User: The target is a single-stranded DNA-binding protein from the PVC group of bacteria, and the binder is a nanobody.

Target sequence: MASLNKVYLIGNLTRKPELRYTPSGTPVAEFGLAVNRHYTTSGGEKRRDTCFVEVTVWRNKAELCYEHLDKGSPIFIEGRLELDTWETRNGERRSKLRVVADNLQLLSKNDKRNSDDDADMDYDEVDEEQKED

Starting nanobody: EVQLVESGGGLVQPGGSLRLSCAASGSTISNYRVAWYRQAPGKGRELVAGILTKGKIFYADSVKGRFTISRDNAKNTLYLQMNSLRPEDTAVYYCAFTEYNIRGNNQRTYWGQGTLVTVSS

Backbone model:
Amino acid sequence: MASLNKVYLIGNLTRKPELRYTPSGTPVAEFGLAVNRHYTTSGGEKRRDTCFVEVTVWRNKAELCYEHLDKGSPIFIEGRLELDTWETRNGERRSKLRVVADNLQLLSKNDKRNSDDDADMDYDEVDEEQKED
Amino acid sequence: EVQLVESGGGLVQPGGSLRLSCAASGSTISNYRVAWYRQAPGKGRELVAGILTKGKIFYADSVKGRFTISRDNAKNTLYLQMNSLRPEDTAVYYCAFTEYNIRGNNQRTYWGQGTLVTVSS
């Protein structure tokens, strides 16, 4: 059966990444991402919506996110959707979609794009998806 | 070229202590993510403790409260103080220095030769 689960996002972090380690020692970082959408209403007015998503990053990239990103930092994410499901203490089922990054690129702040630092930003092409916790 | 030499391993009884050292040459320790790994017979290599480039320290749950990682930038040396040792801590211990740029390309991990720690009665 063919399937596809892929998400591409550019947005800004809503908070400093949280970094933790699994019992086996694998790093994981979590943060929110604000993604804006601009559109024009039928009446010609320009509007902006913001979509908030939770992002999870594993392994070396998690540590990079923690060390280099803060609230407001811009980032490019290539990843997949995953649904977390759990049960609260009261027995209520809860669920939450999150984006798990397969690849990412730290984006530079705009007014410094002429600096040499911007030239170093590339996608990480290391295969992270083959390693599961 | 970065070279790493571990020392301080040996045979110790349960409850004992050892201090591992990892002397680095060829580059400055403060520029790296530095860590100790271990590999028990028949098992995969696992992360024990690390210090991220900006100084955040991590411990595996199995060693928290018993092991202490530290570095001495003047001596270019990484340490692992191991207290309250248990038979399950028996492994070859490796130090590892990882350099990666902000984009994660060109990651390079340098490994030492390993030092054996045996904990048995």
């Amino acid at each position: 059966m063919a399937s596809l689960n892929k998400v591409y996002l550019i947005g800004n972090l809503t908070r400093k990444p949280e970094l933790r380690y699994t019992p086996s020692g694998t790093p994981v970082a979590e943060f929110g991402l604000a993604v804006n959408r601009h559109y024009t209403t039928s009446g010609g007015e320009k509007r902006r919506d913001t979509c908030f998503v939770e992002v999870t990053v594993w392994r070396n990239k998690a540590e990079l996110c923690y060390e280099h990103l803060d609230k407001g930092s811009p980032i490019f994410i290539e990843g997949r959707l995953e649904l977390d499901t759990w049960e609260t203490r009261n027995g209520e089922r809860r669920s939450k979609l999150r984006v798990v990054a397969d690849n990412l690129q730290l984006l530079s702040k705009n007014d410094k794009r002429n600096s040499d630092d911007d030239a170093d930003m590339d996608y990480d092409e290391v295969d992270e998806e083959q390693k599961e916790d | 070229e970065v070279q790493l030499v571990e020392s301080g391993g040996g045979l110790v009884q349960p409850g004992g202590s050892l201090r591992l050292s990892c002397a680095a040459s060829g580059s400055t320790i403060s520029n790296y993510r530095v860590a100790w790994y271990r590999q028990a017979p028949g098992k995969g290599r696992e992360l024990v403790a690390g210090i991220l480039t900006k100084g955040k320290i991590f411990y595996a749950d199995s060693v928290k409260g018993r092991f202490t990682i530290s570095r001495d930038n003047a001596k270019n040396t990484l340490y692992l103080q191991m207290n309250s040792l248990r038979p399950e801590d028996t492994a070859v211990y490796y130090c590892a220095f990882t350099e990666y740029n902000i984009r994660g390309n060109n990651q390079r991990t340098y490994w030492g030769q390993g030092t054996l720690v045996t904990v048995s009665s």

Where is the site?

Reply: It centres on the target's helical residues N60 to H68, flanked by strand residues including L19, Y21, L104 and L106. Numbering is sequential along each chain, without an antibody scheme, and every change is in the binder. All structures and outcomes here are computed, not measured.

User: Weaker or stronger than the start: the binder with F58->M/G104->A?

Reply: Weaker, as predicted, so the start remains the current lead. F58 in CDR2 packs against target Y21, while G104 in CDR3 has no steady contact. The variant cannot be placed reliably, perhaps because methionine loses the ring-to-ring packing.

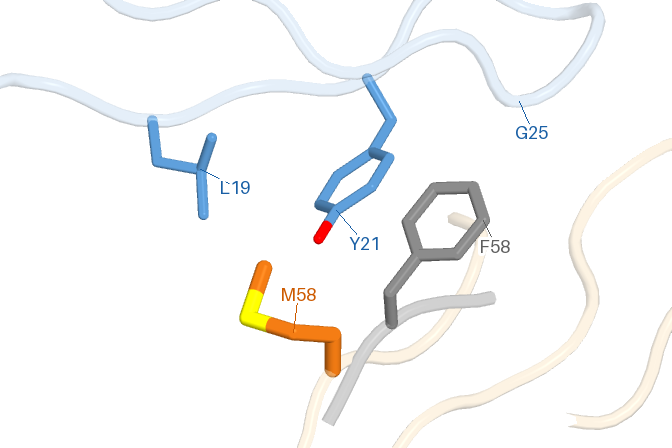
F58->M near target L19, Y21 and G25, with the old side chain gray, the new one orange and target residues blue. Each close-up shows one of several predicted models, with close polar atoms joined by dashes; the text counts only contacts that most of the models share.

User: Say we engineer in K56->S/I102->W/Q107->P. Gain, loss, or no real change?

Reply: A predicted gain, making this the current lead. The pose shifts. In CDR3, I102 lies against target H68 and L106, whereas tryptophan spreads over L64, C65, H68 and L104. Its broad ring plausibly suits this largely nonpolar patch, though the changes share the credit. P107 keeps glutamine's contact with target N60, and S56 in CDR2 gives up lysine's packing on target L19 and Y66.

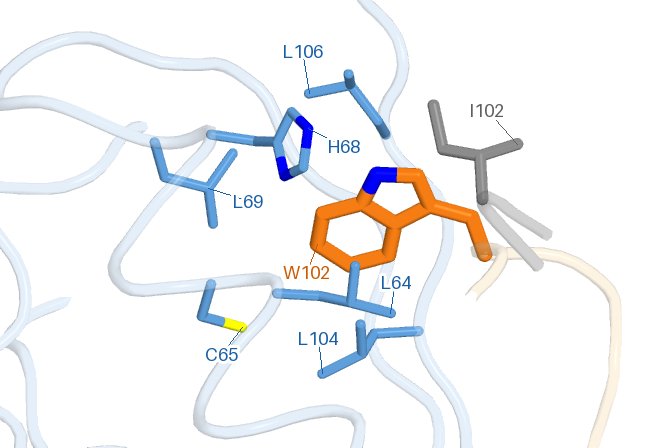
I102->W near target L64, C65, H68 and L104, with the old binder laid onto the new pose.

User: Is Y100->I/G104->N/P107->Y likely to harm binding?

Reply: Yes, it is predicted to be harmful. Y100 in CDR3 rests on target N60, E63 and L64 and hydrogen-bonds to E63; isoleucine keeps only L64. N104 finds no steady partner, and Y107 trades target N60 for K61. Thinner coverage of the helix may be the cost.

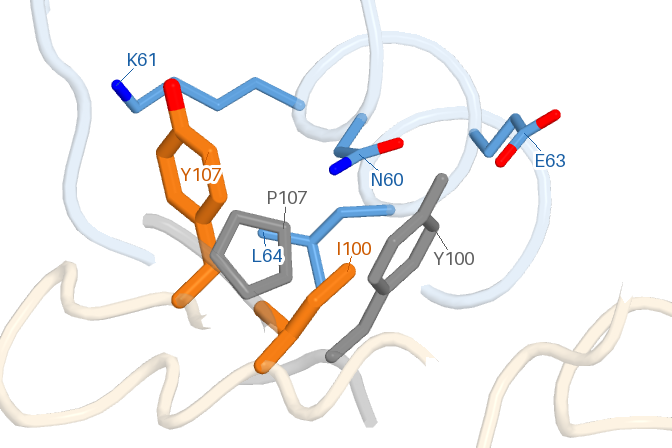
Y100->I and P107->Y near target N60, K61, E63 and L64.

User: Does R33->H/R103->T/N105->R strengthen the hold on the target?

Reply: No, predicted binding gets much weaker, with no dependable pose. R33 in CDR1 forms a salt bridge with target E63, which shorter, mostly neutral histidine is unlikely to replace. In CDR3, R103 only grazes the target, but N105 hydrogen-bonds to target K61, whose charge could repel an arginine.

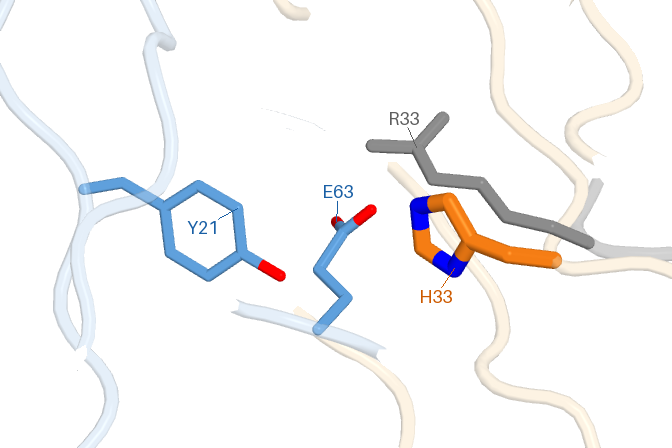
R33->H near target Y21 and E63.

User: Would the F58->L/N101->S variant lose grip?

Reply: Yes, its modelled grip loosens greatly, and its placement becomes uncertain. N101 in CDR3 only brushes target L64, so suspicion falls on F58. Leucine, like methionine, is hydrophobic but offers target Y21 no aromatic face.

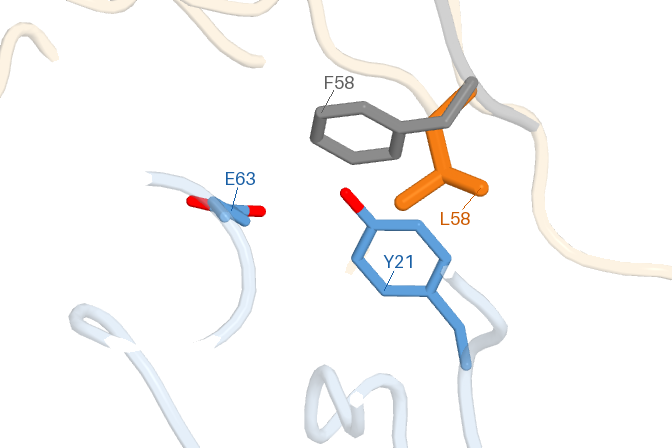
F58->L near target Y21 and E63, with the variant laid onto the earlier pose.

User: Weaker or stronger with R33->Y/R103->H?

Reply: Far weaker in the prediction, which settles on no clear pose. Tyrosine cannot form a salt bridge with target E63. That suggests the charge at 33 matters, although both designs replacing it also replace R103.

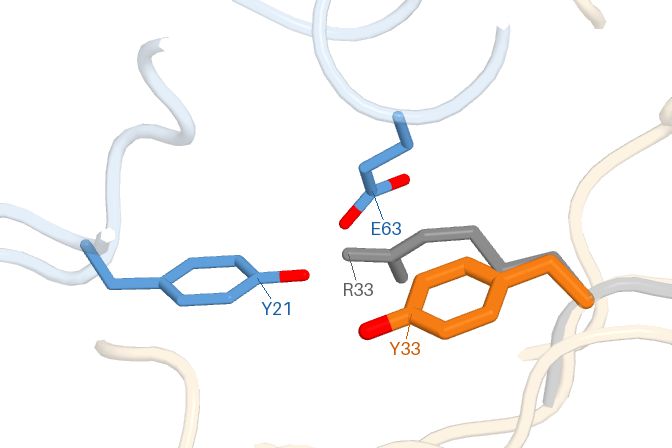
R33->Y near target Y21 and E63, with the variant laid onto the earlier pose.

User: Say we make Y100->N/N105->S. Gain, loss, or neither?

Reply: A computed loss, with a shifted pose. Small, polar asparagine gives up tyrosine's packing and its hydrogen bond to target E63, only skimming L64. Serine at 105 loses the hydrogen bond to target K61, probably for lack of reach.

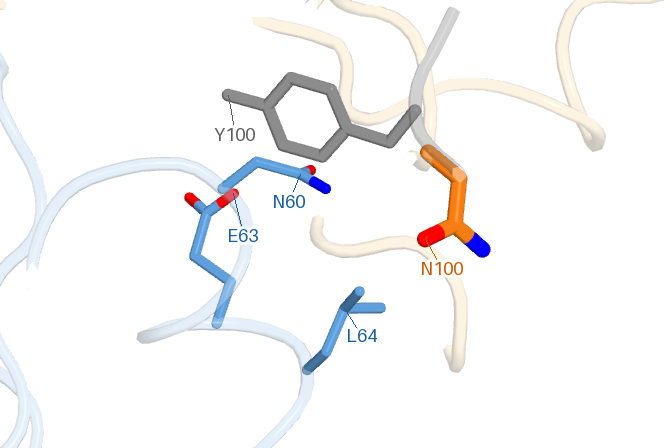
Y100->N near target N60, E63 and L64.

User: Is I57->T/Y100->L likely to be harmful?

Reply: No, it is predicted to help, and it becomes the current lead. Leucine packs against target N60 and L64 without the hydrogen bond to E63, so that bond appears dispensable. Nonpolar fit against L64 may matter more. Position 57 in CDR2 makes no steady contact either way, though an indirect effect is possible.

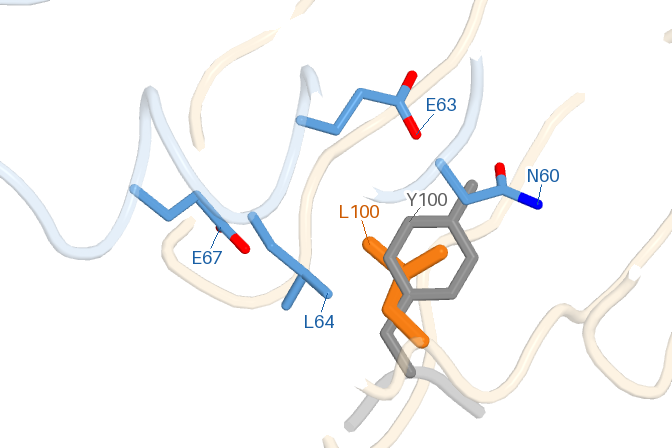
Y100->L near target N60, E63, L64 and E67.

User: Does T53->P/G104->S strengthen the hold?

Reply: Yes, modelled binding strengthens, and this is now the current lead. Proline exchanges threonine's backbone hydrogen bond to target E67 for packing against it, and may stiffen CDR2. G104 only grazes target K61, whereas S104 makes a backbone hydrogen bond to target N60. Either change could be responsible.

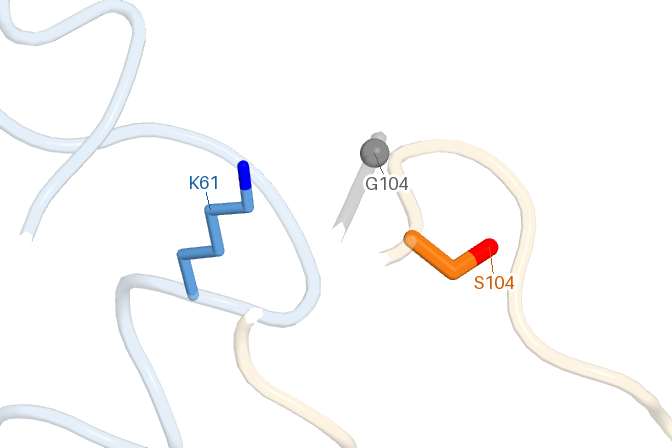
G104->S near target K61.

User: Would L52->H/K54->H/W102->Y loosen the grip?

Reply: Yes, sharply, according to the prediction, and no reliable pose emerges. In CDR2, L52 packs on target E63, Y66 and E67, while K54 packs on and hydrogen-bonds with E67. W102 by now also reaches target L106 and makes a backbone hydrogen bond to K61. With all of these disturbed, no single cause stands out.

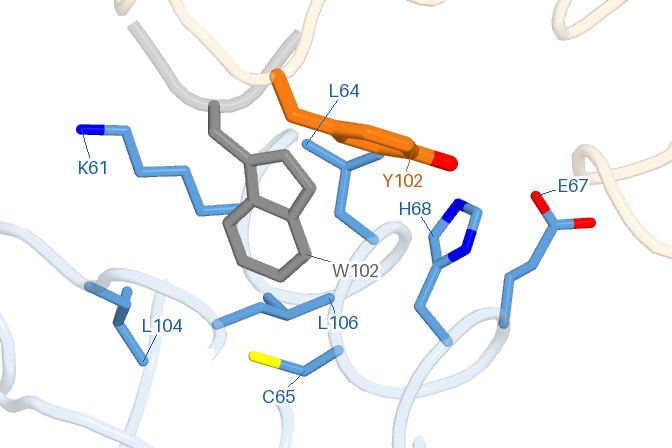
W102->Y near target L64, C65, H68 and L104, with the variant laid onto the earlier pose.

User: Weaker or stronger with P53->V/L100->Y/W102->I?

Reply: Predicted to be far weaker. Valine restores a backbone hydrogen bond to target E67, but Y100 touches only target L64. I102 keeps the target's leucines while losing C65, H68 and the bond to K61. The backbone hydrogen bond that binder N101 makes to target N60 in the current lead also goes, suggesting that CDR3 sits less snugly.

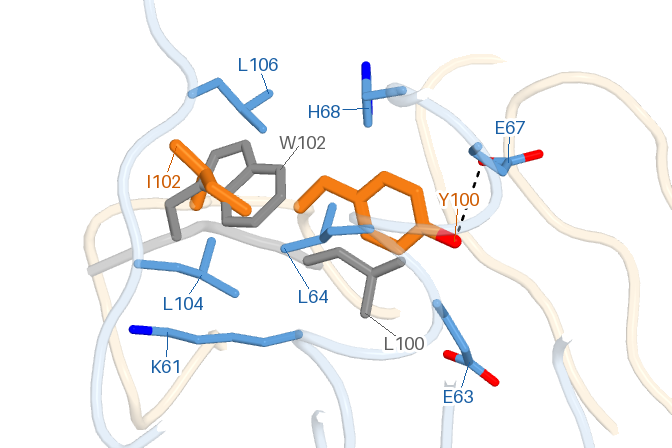
W102->I and L100->Y near target K61, E63, L64 and H68.

User: Say we introduce K54->I/L100->D. Gain, loss, or neither?

Reply: A large predicted loss, without a trustworthy pose. Isoleucine removes a positive charge beside target E67. Aspartate puts a negative one where leucine meets target L64, close to acidic E63. Both look like poor chemical matches.

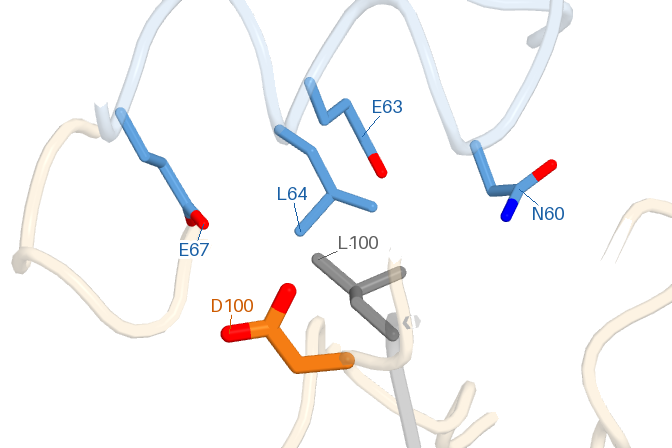
L100->D near target N60, E63, L64 and E67.

User: Is L100->I/N105->L likely to do harm?

Reply: Yes, the prediction is weaker binding. Isoleucine still packs on target N60 and L64, but leucine at 105 cannot make asparagine's hydrogen bond to target K61. Binder L52 also loses target Y66. The missing bond may matter, as may isoleucine's different branching.

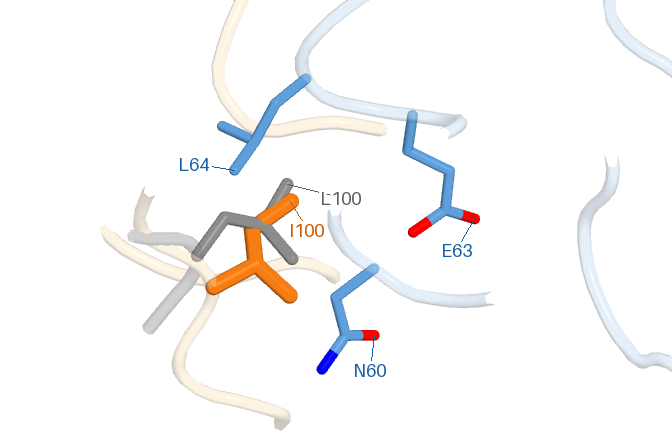
L100->I near target N60, E63 and L64.

User: Does L52->N/F58->M strengthen the hold?

Reply: No, computed binding falls steeply, and the binder's position is unresolved. Asparagine makes a polar spot where leucine packs against target E63, Y66 and E67, and methionine again removes the ring beside target Y21.

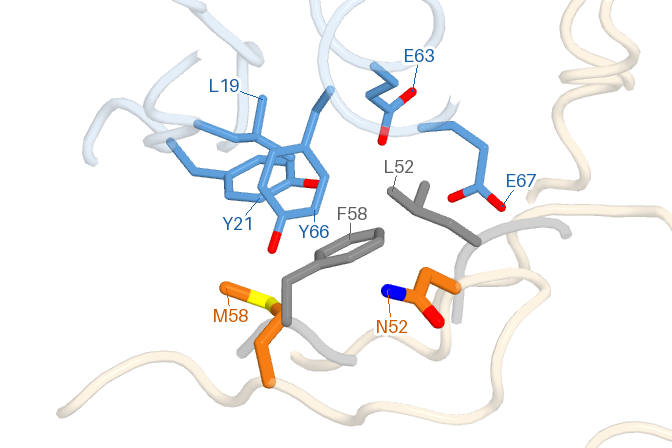
L52->N and F58->M near target Y21, E63, Y66 and E67.

User: Would the L52->R/L100->I variant lose grip?

Reply: Yes, a great deal in the model, with no credible pose. Earlier designs with I100 keep a pose, so R52 is the likelier cause. Although target E63 and E67 are acidic, the space beside them and Y66 seems to suit compact leucine better than a long, charged chain.

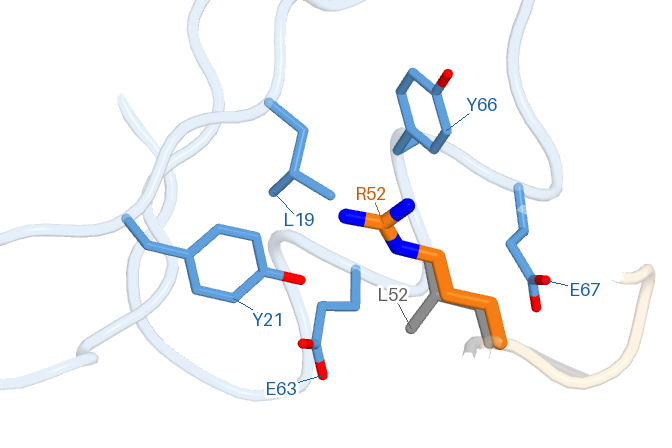
L52->R near target E63, Y66 and E67, with the variant laid onto the earlier pose.

User: Weaker or stronger with W102->F/P107->G?

Reply: Weaker, by prediction. Phenylalanine keeps target L64, L104 and L106 but loses C65, H68 and the bond to K61. Glycine hardly reaches target N60 and may loosen the loop. Binder N101 and S104 lose their backbone hydrogen bonds to N60, though binder N105 gains one.

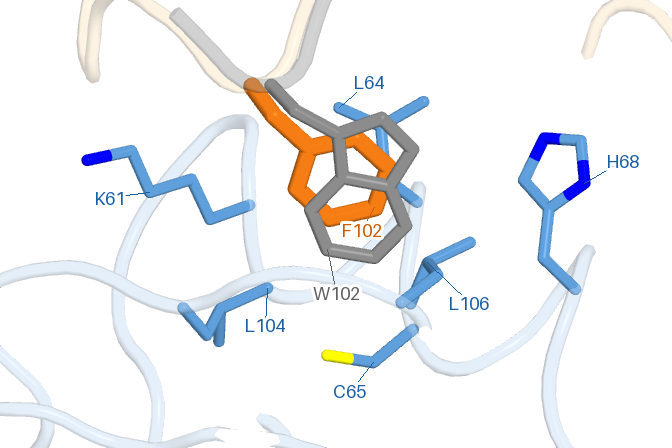
W102->F near target L64, C65, H68, L104 and L106.

User: Say we make R33->A/L100->Q/N101->I. Gain, loss, or neither?

Reply: A heavy computed loss, leaving the pose in doubt. Alanine removes the salt bridge to target E63, and glutamine brings a polar group toward target L64. N101 bonds to target N60 through the backbone, so isoleucine's effect there is harder to judge.

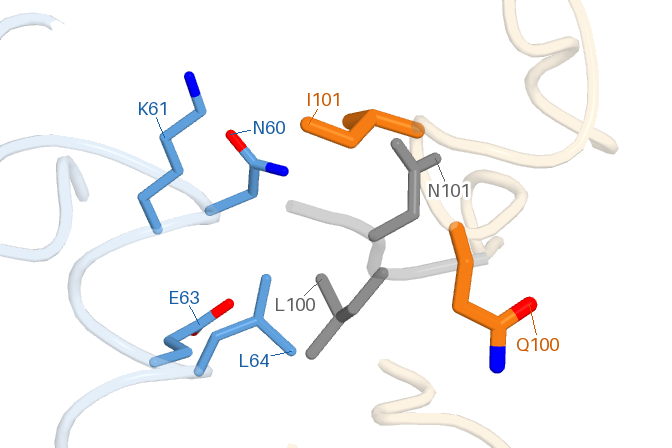
N101->I and L100->Q near target N60, K61, E63 and L64, with the variant laid onto the earlier pose.

User: Is G55->N/S56->A/L100->Q likely to be harmful?

Reply: Yes, predicted binding weakens. Positions 55 and 56 in CDR2 only brush the target before and after. Glutamine keeps target L64 but loses N60, while binder L52 slips off target Y66 and P53 off E67. The pose survives here, so Q100 alone probably does not explain the previous design's collapse.

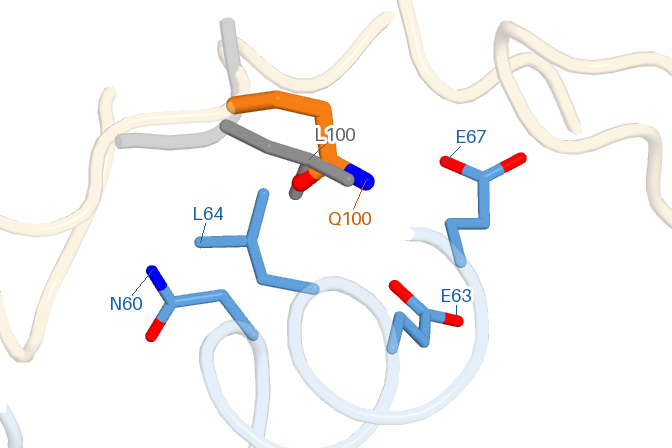
L100->Q near target N60, E63, L64 and E67.

User: Which design is best overall?

Reply: The one carrying T53->P/K56->S/I57->T/Y100->L/I102->W/G104->S/Q107->P. It is predicted to bind far better than the start, with moderate confidence in its interface.

Final nanobody: EVQLVESGGGLVQPGGSLRLSCAASGSTISNYRVAWYRQAPGKGRELVAGILPKGSTFYADSVKGRFTISRDNAKNTLYLQMNSLRPEDTAVYYCAFTELNWRSNNPRTYWGQGTLVTVSS

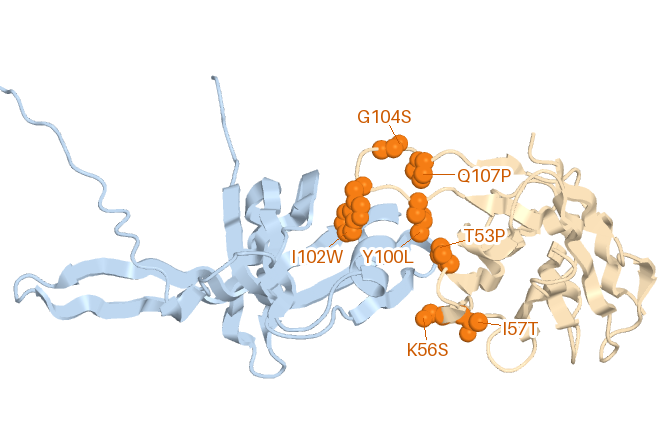
The whole final complex, with the target pale blue, the binder pale orange and side chains that differ from the start as orange spheres.

User: What does this target want from a binder?

Reply: Changes always come in groups here, so each preference is an inference. In CDR3, the predictions favor tryptophan at 102 across target L64, C65, H68, L104 and L106, and leucine at 100 against target N60 and L64. Around these, they favor N101 and S104 making backbone hydrogen bonds to target N60, P107 packing on it, and N105 bonding to target K61.

Elsewhere they favor positively charged R33 opposite target E63, compact, nonpolar L52 against target E63, Y66 and E67, and P53 and K54 at target E67. Aromatic F58 meets target Y21, which framework L47 also touches.

They argue against removing the charge at 33 or the ring at 58, shrinking the side chain at 102, and placing polar or charged residues at 52 or small polar ones at 100.